# A nanobody interface with a Bacteroidia plasmid stabilization system protein

Target, a plasmid stabilization system protein from Bacteroidia (possibly a single domain): MEDYKISWTSRAVKDLRKIYNFYTEQIGEDKAFEIIQSLVNQVDILSDSKFVEIGAVDEQFSHLKRTYKKLIEHNIKITYRTSDNSNTVYINRVFDTRQNPNKNK

Starting nanobody: QVQLQESGGGLVQAGGSLRLSCAASGSVNSLYDGTWYRQAPGKQREWVATMEPGEPTKYASSVEGRFTLSRDNAKNTVYLQMNSLKPEDTAVYYCNLDNFGKEYWGQGTQVTVSS

This is the structural model for those sequences.
Amino acid sequence: MEDYKISWTSRAVKDLRKIYNFYTEQIGEDKAFEIIQSLVNQVDILSDSKFVEIGAVDEQFSHLKRTYKKLIEHNIKITYRTSDNSNTVYINRVFDTRQNPNKNK
Amino acid sequence: QVQLQESGGGLVQAGGSLRLSCAASGSVNSLYDGTWYRQAPGKQREWVATMEPGEPTKYASSVEGRFTLSRDNAKNTVYLQMNSLKPEDTAVYYCNLDNFGKEYWGQGTQVTVSS
């Protein structure tokens, strides 16, 4: 059923862990984990070829050779790209949209 | 609550193969670290292999090339494929999952390799 593999880059995992730690301090571990769970489940939907195209093009990365797409959930932006050569969706970065996006280039 | 169900252990002759499974039930996301350990009678628990998201899979030198760690995200299941088994691989094998600091352990599954 699923057409794509999901591959989280090391940078994206570190980004997500930082966000988890921040929310743990702000709203507690249980609610922080629920937010993280929701985000990861949304990313996992991208493995289905019917849904891989739901992200918008991320114009902040338009200066790069590759086109990146974004998903936004709970004020958190997840950027990704698709490689048809490897049938893989690469999760590139995870940002808190309340922060200055240009600082995370 | 998250529970781990280990399976696939048993008795096998040297040179044979077994595939261990560790299935997580309950509320766990796909970004967990998966680790197998083993413990022979009278010995300390020994690390076998670890899978971390975004990192290459790592193996103990004693099993590298013979064991393969993999996962099925849709089933939240980690597999340990054990080939070319030796009597020294005889142990209770334990699955460990770590999901953002929440750590879970299986009860262990016995692997016995006869000569």

The site is largely helical. The target presents a nonpolar surface formed by Leu16, Tyr20, Phe33, Ile36, Val40 and the strand residue Trp8, among polar residues including Ser10, Arg17, Glu29, Asp30, Gln37 and Asp44. All structures and binding effects described here are computed, not measured.

Numbering is sequential along each chain rather than by an antibody scheme, and residues belong to the binder unless assigned to the target. Each variant is compared with its parent, the best design up to that point.

## CDR1 and CDR3 along the helices

The first variant combines Ser27 to Tyr, Asn29 to Trp and Asp33 to Tyr, all in CDR1. Predicted binding is diminished. In the parent, Ser27 hydrogen-bonds to target Gln37, Asn29 rests against target Gln37 and Val40, and Asp33 forms a salt bridge with target Arg17. The variant cannot be placed reliably, but large aromatics may fit these compact polar sites poorly.

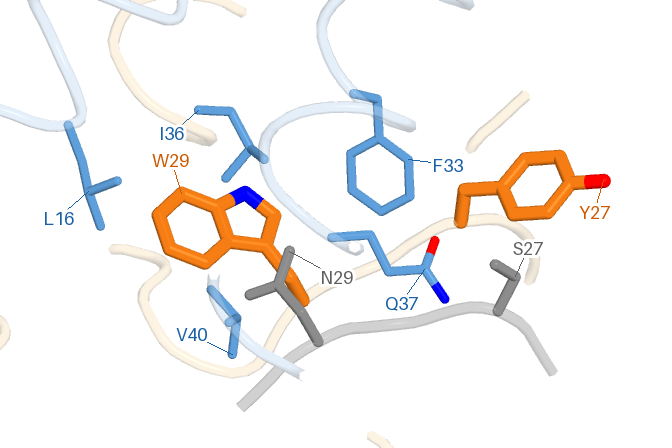
Asn29 to Trp and Ser27 to Tyr near target Gln37 and Val40, with old side chains gray, new ones orange and target residues blue. Dashes in these pictures mark polar contacts in a single prediction; the text counts only contacts that most of the models share.

With Leu31 to Phe in CDR1 and Phe100 to Arg in CDR3, predicted binding worsens. Leu31 originally lies against target Trp8 and Val40, and Phe100 against target Leu16, Arg17, Tyr20, Phe33 and Ile36. No dependable complex emerges. An arginine at position 100 would put positive charge on a mostly nonpolar patch beside target Arg17, a plausible source of the loss.

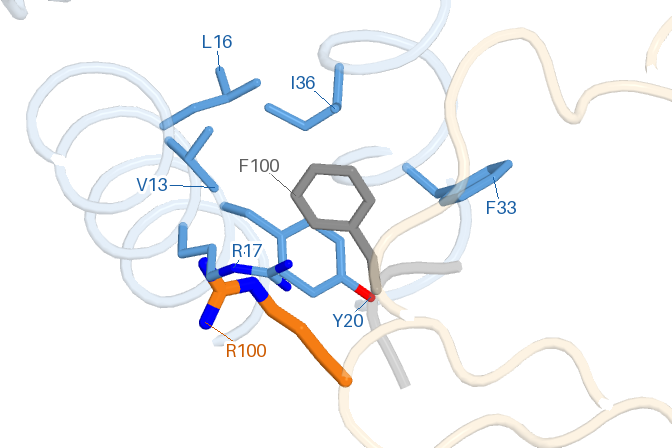
Phe100 to Arg, overlaid on the parent's pose, among target Leu16, Arg17, Tyr20 and Phe33.

Swapping Phe100 to Trp and Lys102 to Arg gives a stronger predicted binder. Tryptophan covers the same patch as phenylalanine. Arg102 keeps the lysine's contact with target Phe33 and salt bridge to target Glu29, and adds a bridge to target Asp30. Its broad guanidinium group may suit the adjacent acids, offsetting the loss of the bridge from Asp33 to target Arg17. This variant becomes the parent.

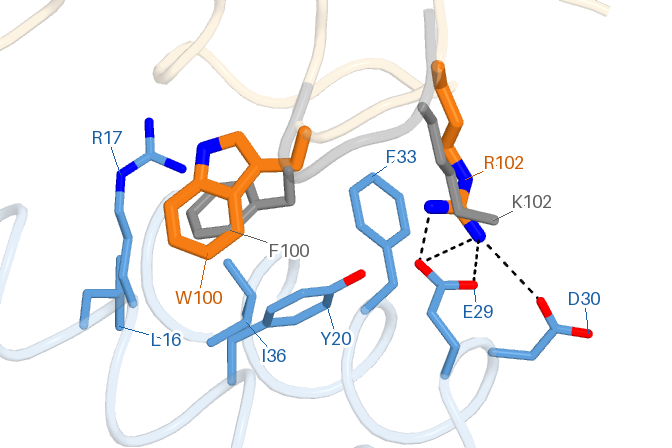
Phe100 to Trp and Lys102 to Arg beside target Tyr20, Glu29, Asp30 and Phe33.

## CDR1 and CDR2 around target Trp8 and Val40

Leu31 to Phe, paired with Pro53 to Ser in CDR2, is predicted to make the binder far inferior to the parent. Pro53 only grazes target Val13 in the parent, and the variant's binding mode is unresolved. Removing proline could loosen CDR2, while phenylalanine could crowd the space by target Trp8.

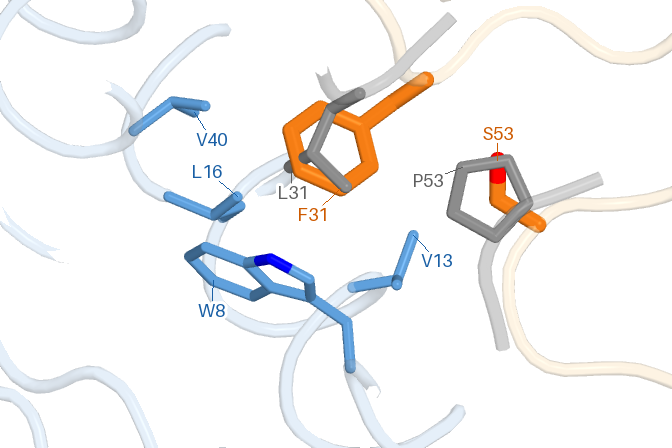
Leu31 to Phe and Pro53 to Ser near target Trp8, Val13 and Val40.

If Val28 to Ile, Asn29 to Asp and Gly54 to Asn are made together, predicted binding drops sharply. In this parent, Val28 brushes target Gln37, Asn29 hydrogen-bonds to it, and Gly54 in CDR2 skims target Trp8, Thr9, Ser10 and Val13. Without a credible model of the variant, the cause remains open, although asparagine may find little room at position 54.

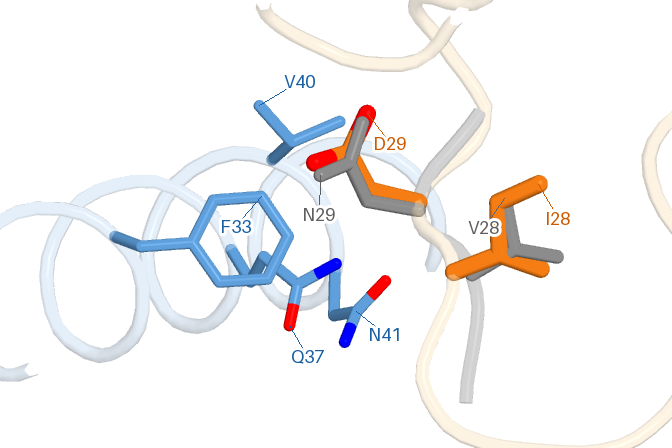
Asn29 to Asp and Val28 to Ile near target Phe33, Gln37 and Val40.

In a word, the prediction for Asn29 to Asp with Leu31 to Phe is worse. Aspartate stays against target Gln37 and Val40 but, lacking the amide donor, no longer hydrogen-bonds to the glutamine. Phe31 extends to target Val13 and Leu16. Elsewhere, Glu55 loses its hydrogen bond to target Ser10, Asn99 its contact with target Phe33, and Arg102 its bridge to target Glu29, suggesting that the binder has shifted.

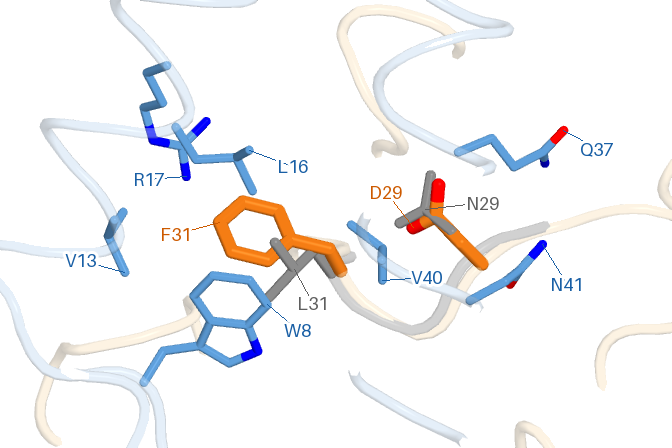
Leu31 to Phe and Asn29 to Asp beside target Trp8, Val13, Leu16, Gln37 and Val40.

The next variant combines Ser30 to Arg, Gly54 to Ala and Trp100 to Phe. Predicted binding is essentially unaffected. Arg30 replaces a hydrogen bond to target Asp44 with a salt bridge and also reaches target Ile6, bonding to its backbone. Ala54 settles against target Ser10, while Phe100 retains the tryptophan's patch and adds a backbone hydrogen bond to target Tyr20. The added contacts bring no clear advantage, and the parent is kept.

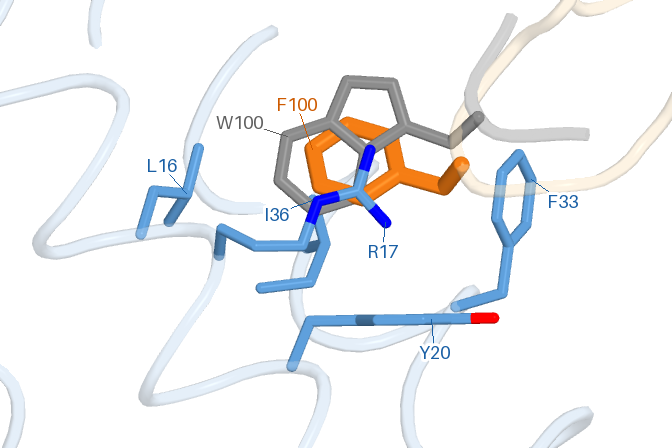
Trp100 to Phe among target Leu16, Arg17, Tyr20, Phe33 and Ile36.

With Ser30 to Lys and Gly54 to Phe, predicted binding worsens greatly, and no convincing complex is found. Lysine could in principle pair with target Asp44, as arginine does. Suspicion therefore falls on the ring at position 54, where the parent's glycine already approaches target Thr9 and Ser10.

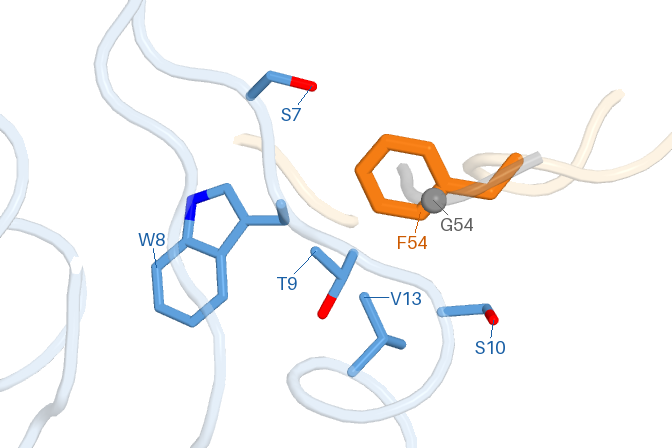
Gly54 to Phe near target Trp8, Thr9, Ser10 and Val13.

## The nonpolar patches and their charged borders

Introducing Val28 to Ile, Ser30 to Arg and Trp100 to Val yields a stronger predicted binder. Ile28 lightly touches target Phe33 instead of Gln37, and Arg30 again forms a salt bridge with target Asp44. Valine keeps target Leu16, Arg17 and Ile36 but gives up Tyr20 and Phe33. Asp33 regains its bridge to target Arg17, and Pro53 and Glu55 meet target Val13 and Ser10, whereas Ser27 loses its hydrogen bond and Asn29 its packing. Better charge pairing may outweigh the losses, though no mutation is isolated. The whole set passes into the new parent.

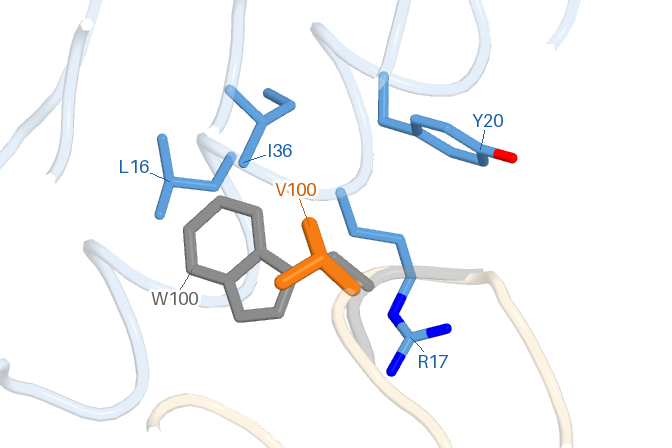
Trp100 to Val near target Leu16, Arg17, Tyr20 and Ile36, with the earlier binder overlaid on the new pose.

Asp98 to Glu and Gly101 to Asn, both in CDR3, are expected to leave the binder far inferior to the parent. There, Asp98 pairs with target Arg17, and Gly101 lies just within reach of target Arg17 and Tyr20. The variant has no trustworthy placement. Since glutamate preserves the charge, its extra length or the loss of glycine's flexibility may be responsible.

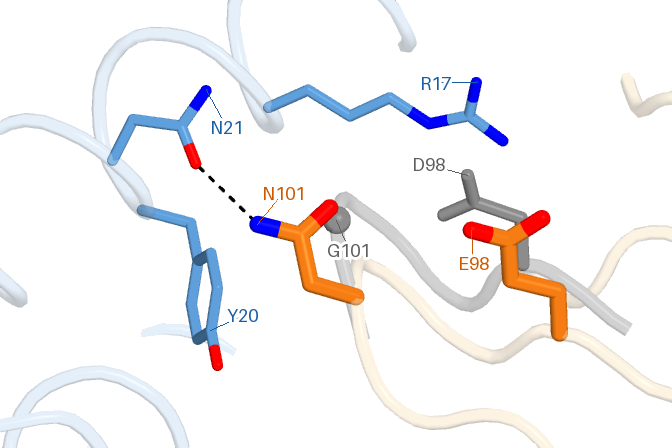
Gly101 to Asn and Asp98 to Glu beside target Arg17, Tyr20 and Asn21.

When Leu31 to Arg and Asn99 to Gly are made, predicted binding falls steeply. The parent sets Leu31 against target Trp8 and Asn99 against target Phe33. The new contacts cannot be established, but one mutation brings charge to a nonpolar site and the other removes a packing side chain.

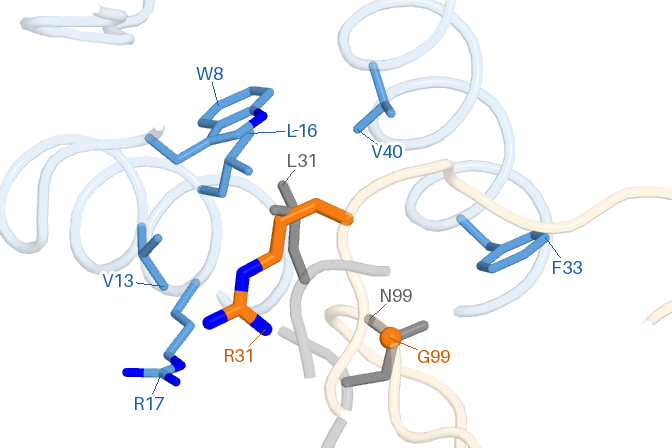
Leu31 to Arg and Asn99 to Gly near target Trp8, Phe33 and Val40.

Taken together, Ser27 to Ile, Asn29 to Arg and Leu31 to Met are predicted to be much worse. They replace a glancing contact with target Phe33, the hydrogen bond to target Gln37 and the leucine on target Trp8, and no reliable arrangement results. Methionine is still nonpolar, so shape may matter at position 31, or arginine may be too long for position 29.

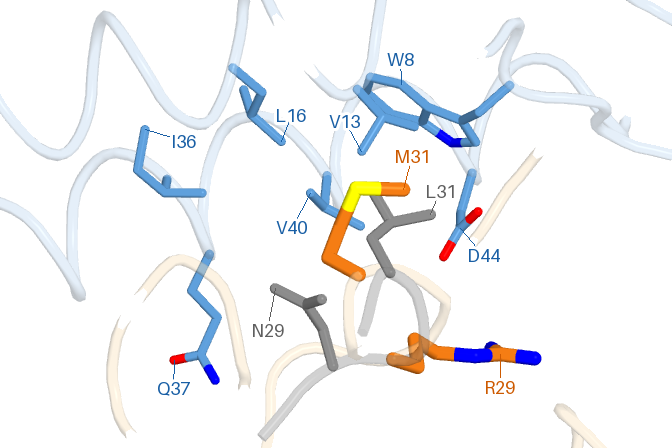
Leu31 to Met and Asn29 to Arg near target Trp8, Gln37 and Val40.

Here Asp98 to Tyr, Gly101 to Ala and Arg102 to Glu are examined. Predicted binding is severely diminished. In the parent, Arg102 bridges to target Asp30 and lies against target Tyr20 and Phe33. The variant's orientation is uncertain, but glutamate would probably be repelled by target Glu29 and Asp30. Tyrosine also removes the charge that pairs with target Arg17.

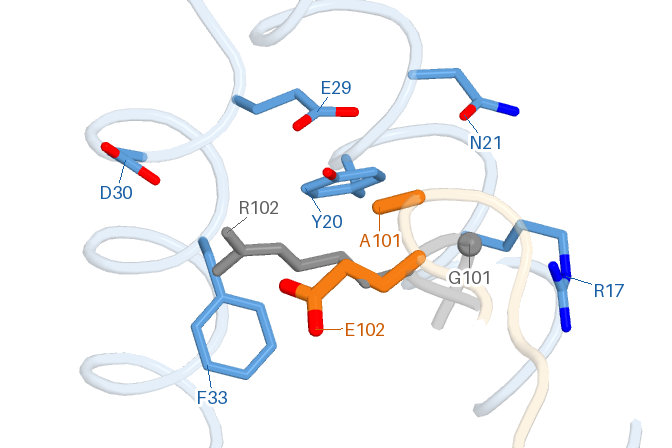
Arg102 to Glu and Gly101 to Ala, overlaid on the parent's pose, near target Tyr20, Glu29, Asp30 and Phe33.

With Arg30 to Met, Leu31 to Ile and Gly101 to Ser, predicted binding worsens markedly, again without a well-defined complex. Methionine cannot maintain the salt bridge to target Asp44, and isoleucine branches differently from the leucine that meets target Trp8. Serine, like asparagine and alanine before it, may restrict a CDR3 turn that needs glycine.

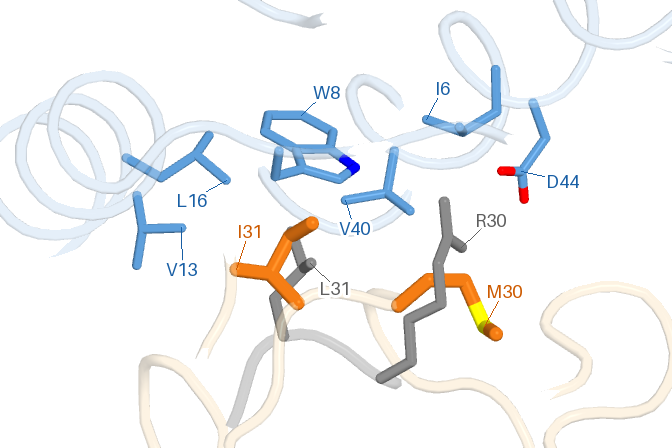
Leu31 to Ile and Arg30 to Met beside target Trp8, Val40 and Asp44.

## Around target Phe33 and Ser10

Swapping Ser27 to Asn, Asp98 to Lys and Val100 to Phe produces a stronger predicted binder. Asn27 packs against target Phe33, which serine only brushed, and hydrogen-bonds to target Gln37. Phe100 recovers target Tyr20 and Phe33, while Asn29 and Leu31 return to target Val40. Lys98 makes no stable contact, so the former bridge from this position to target Arg17 appears dispensable. Pro53 and Arg102 lose their packing on target Val13 and Tyr20, respectively. Fuller coverage of the helices probably explains the gain, and all three mutations are retained.

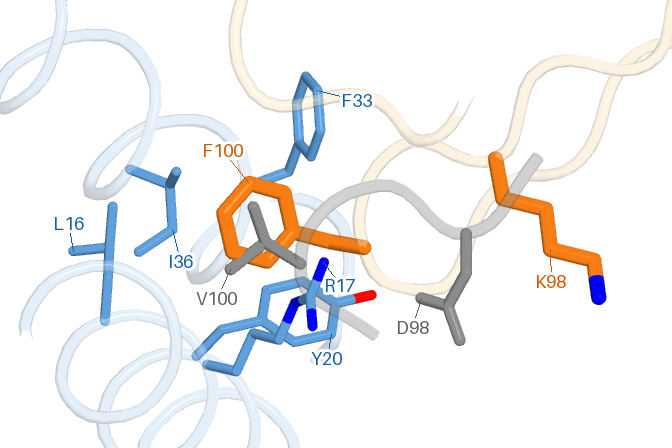
Val100 to Phe and Asp98 to Lys near target Leu16, Arg17, Tyr20, Phe33 and Ile36.

Ile28 to Phe, Gly54 to Asp and Asn99 to Asp are predicted to make the binder inferior to the parent. Position 28 still only grazes target Gln37, and position 99 stays against target Phe33. Asp54 gains contact with target Thr9 and Ser10, bonding to the latter's backbone. However, Asn27 leaves target Phe33 and Asn29 leaves target Gln37, so the CDR2 contacts may come at the expense of CDR1.

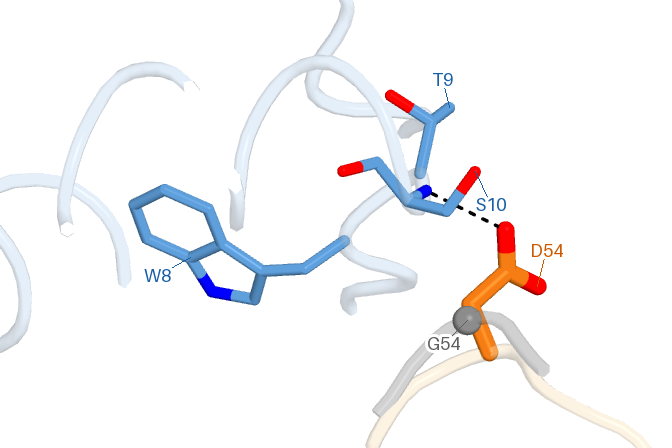
Gly54 to Asp beside target Trp8, Thr9 and Ser10.

If Gly54 to Tyr and Arg102 to Asn are made, predicted binding goes down sharply, and the variant cannot be positioned with confidence. Tyrosine may crowd target Trp8, Thr9 and Ser10, which glycine merely skims. The short, neutral asparagine cannot reproduce the salt bridges to target Glu29 and Asp30.

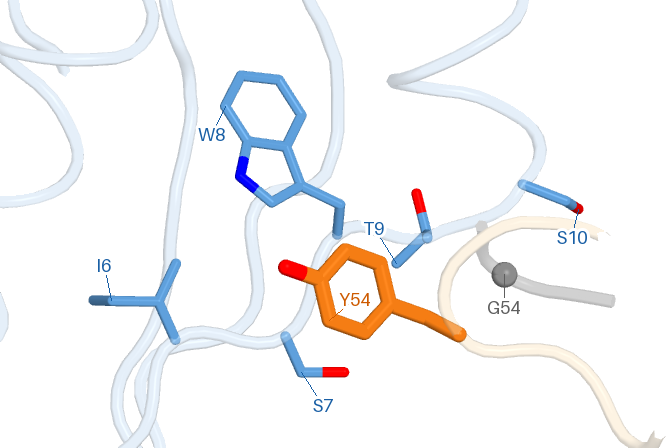
Gly54 to Tyr near target Trp8, Thr9 and Ser10.

## What the target wants from a binder

The best design carries Ser27 to Asn, Val28 to Ile, Ser30 to Arg, Asp98 to Lys and Lys102 to Arg, with Phe100 restored. Its predicted binding is far better than that of the starting nanobody, and its modelled interface is moderately confident.

Final nanobody: QVQLQESGGGLVQAGGSLRLSCAASGNINRLYDGTWYRQAPGKQREWVATMEPGEPTKYASSVEGRFTLSRDNAKNTVYLQMNSLKPEDTAVYYCNLKNFGREYWGQGTQVTVSS

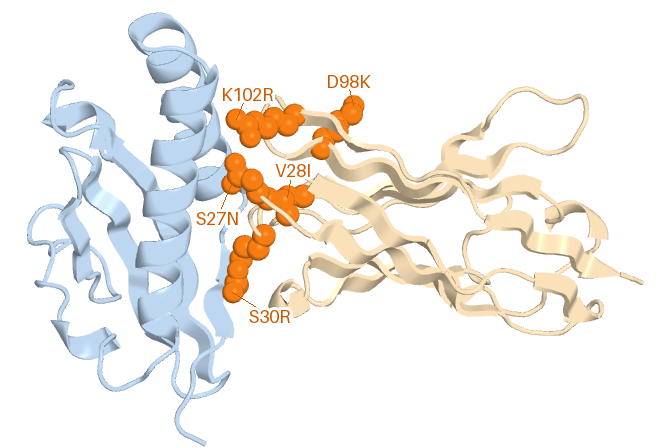
The final complex, with the target pale blue, the binder pale orange and side chains that differ from the start as orange spheres.

The predictions favor nonpolar anchors bordered by matched charges, although every variant combines mutations and single-position preferences remain inferences. Position 100 suits a hydrophobic residue on the patch around target Leu16 and Ile36: Phe, Trp and Val all occur in improved designs, with the aromatics also reaching target Tyr20 and Phe33. Position 31 favors leucine against target Trp8 and Val40, as every variant replacing it fares worse.

Around these anchors, the models favor Arg30 opposite target Asp44, Asp33 opposite target Arg17, and Arg102 opposite target Glu29 and Asp30. Compact amides at positions 27 and 29 hydrogen-bond to target Gln37, while Asn99 rests on target Phe33 and Glu55 on target Ser10. The predictions argue against positive charge at either anchor, bulk or charge at position 29, loss of the basic residue at 102, anything larger than alanine at 54, and replacement of Gly101.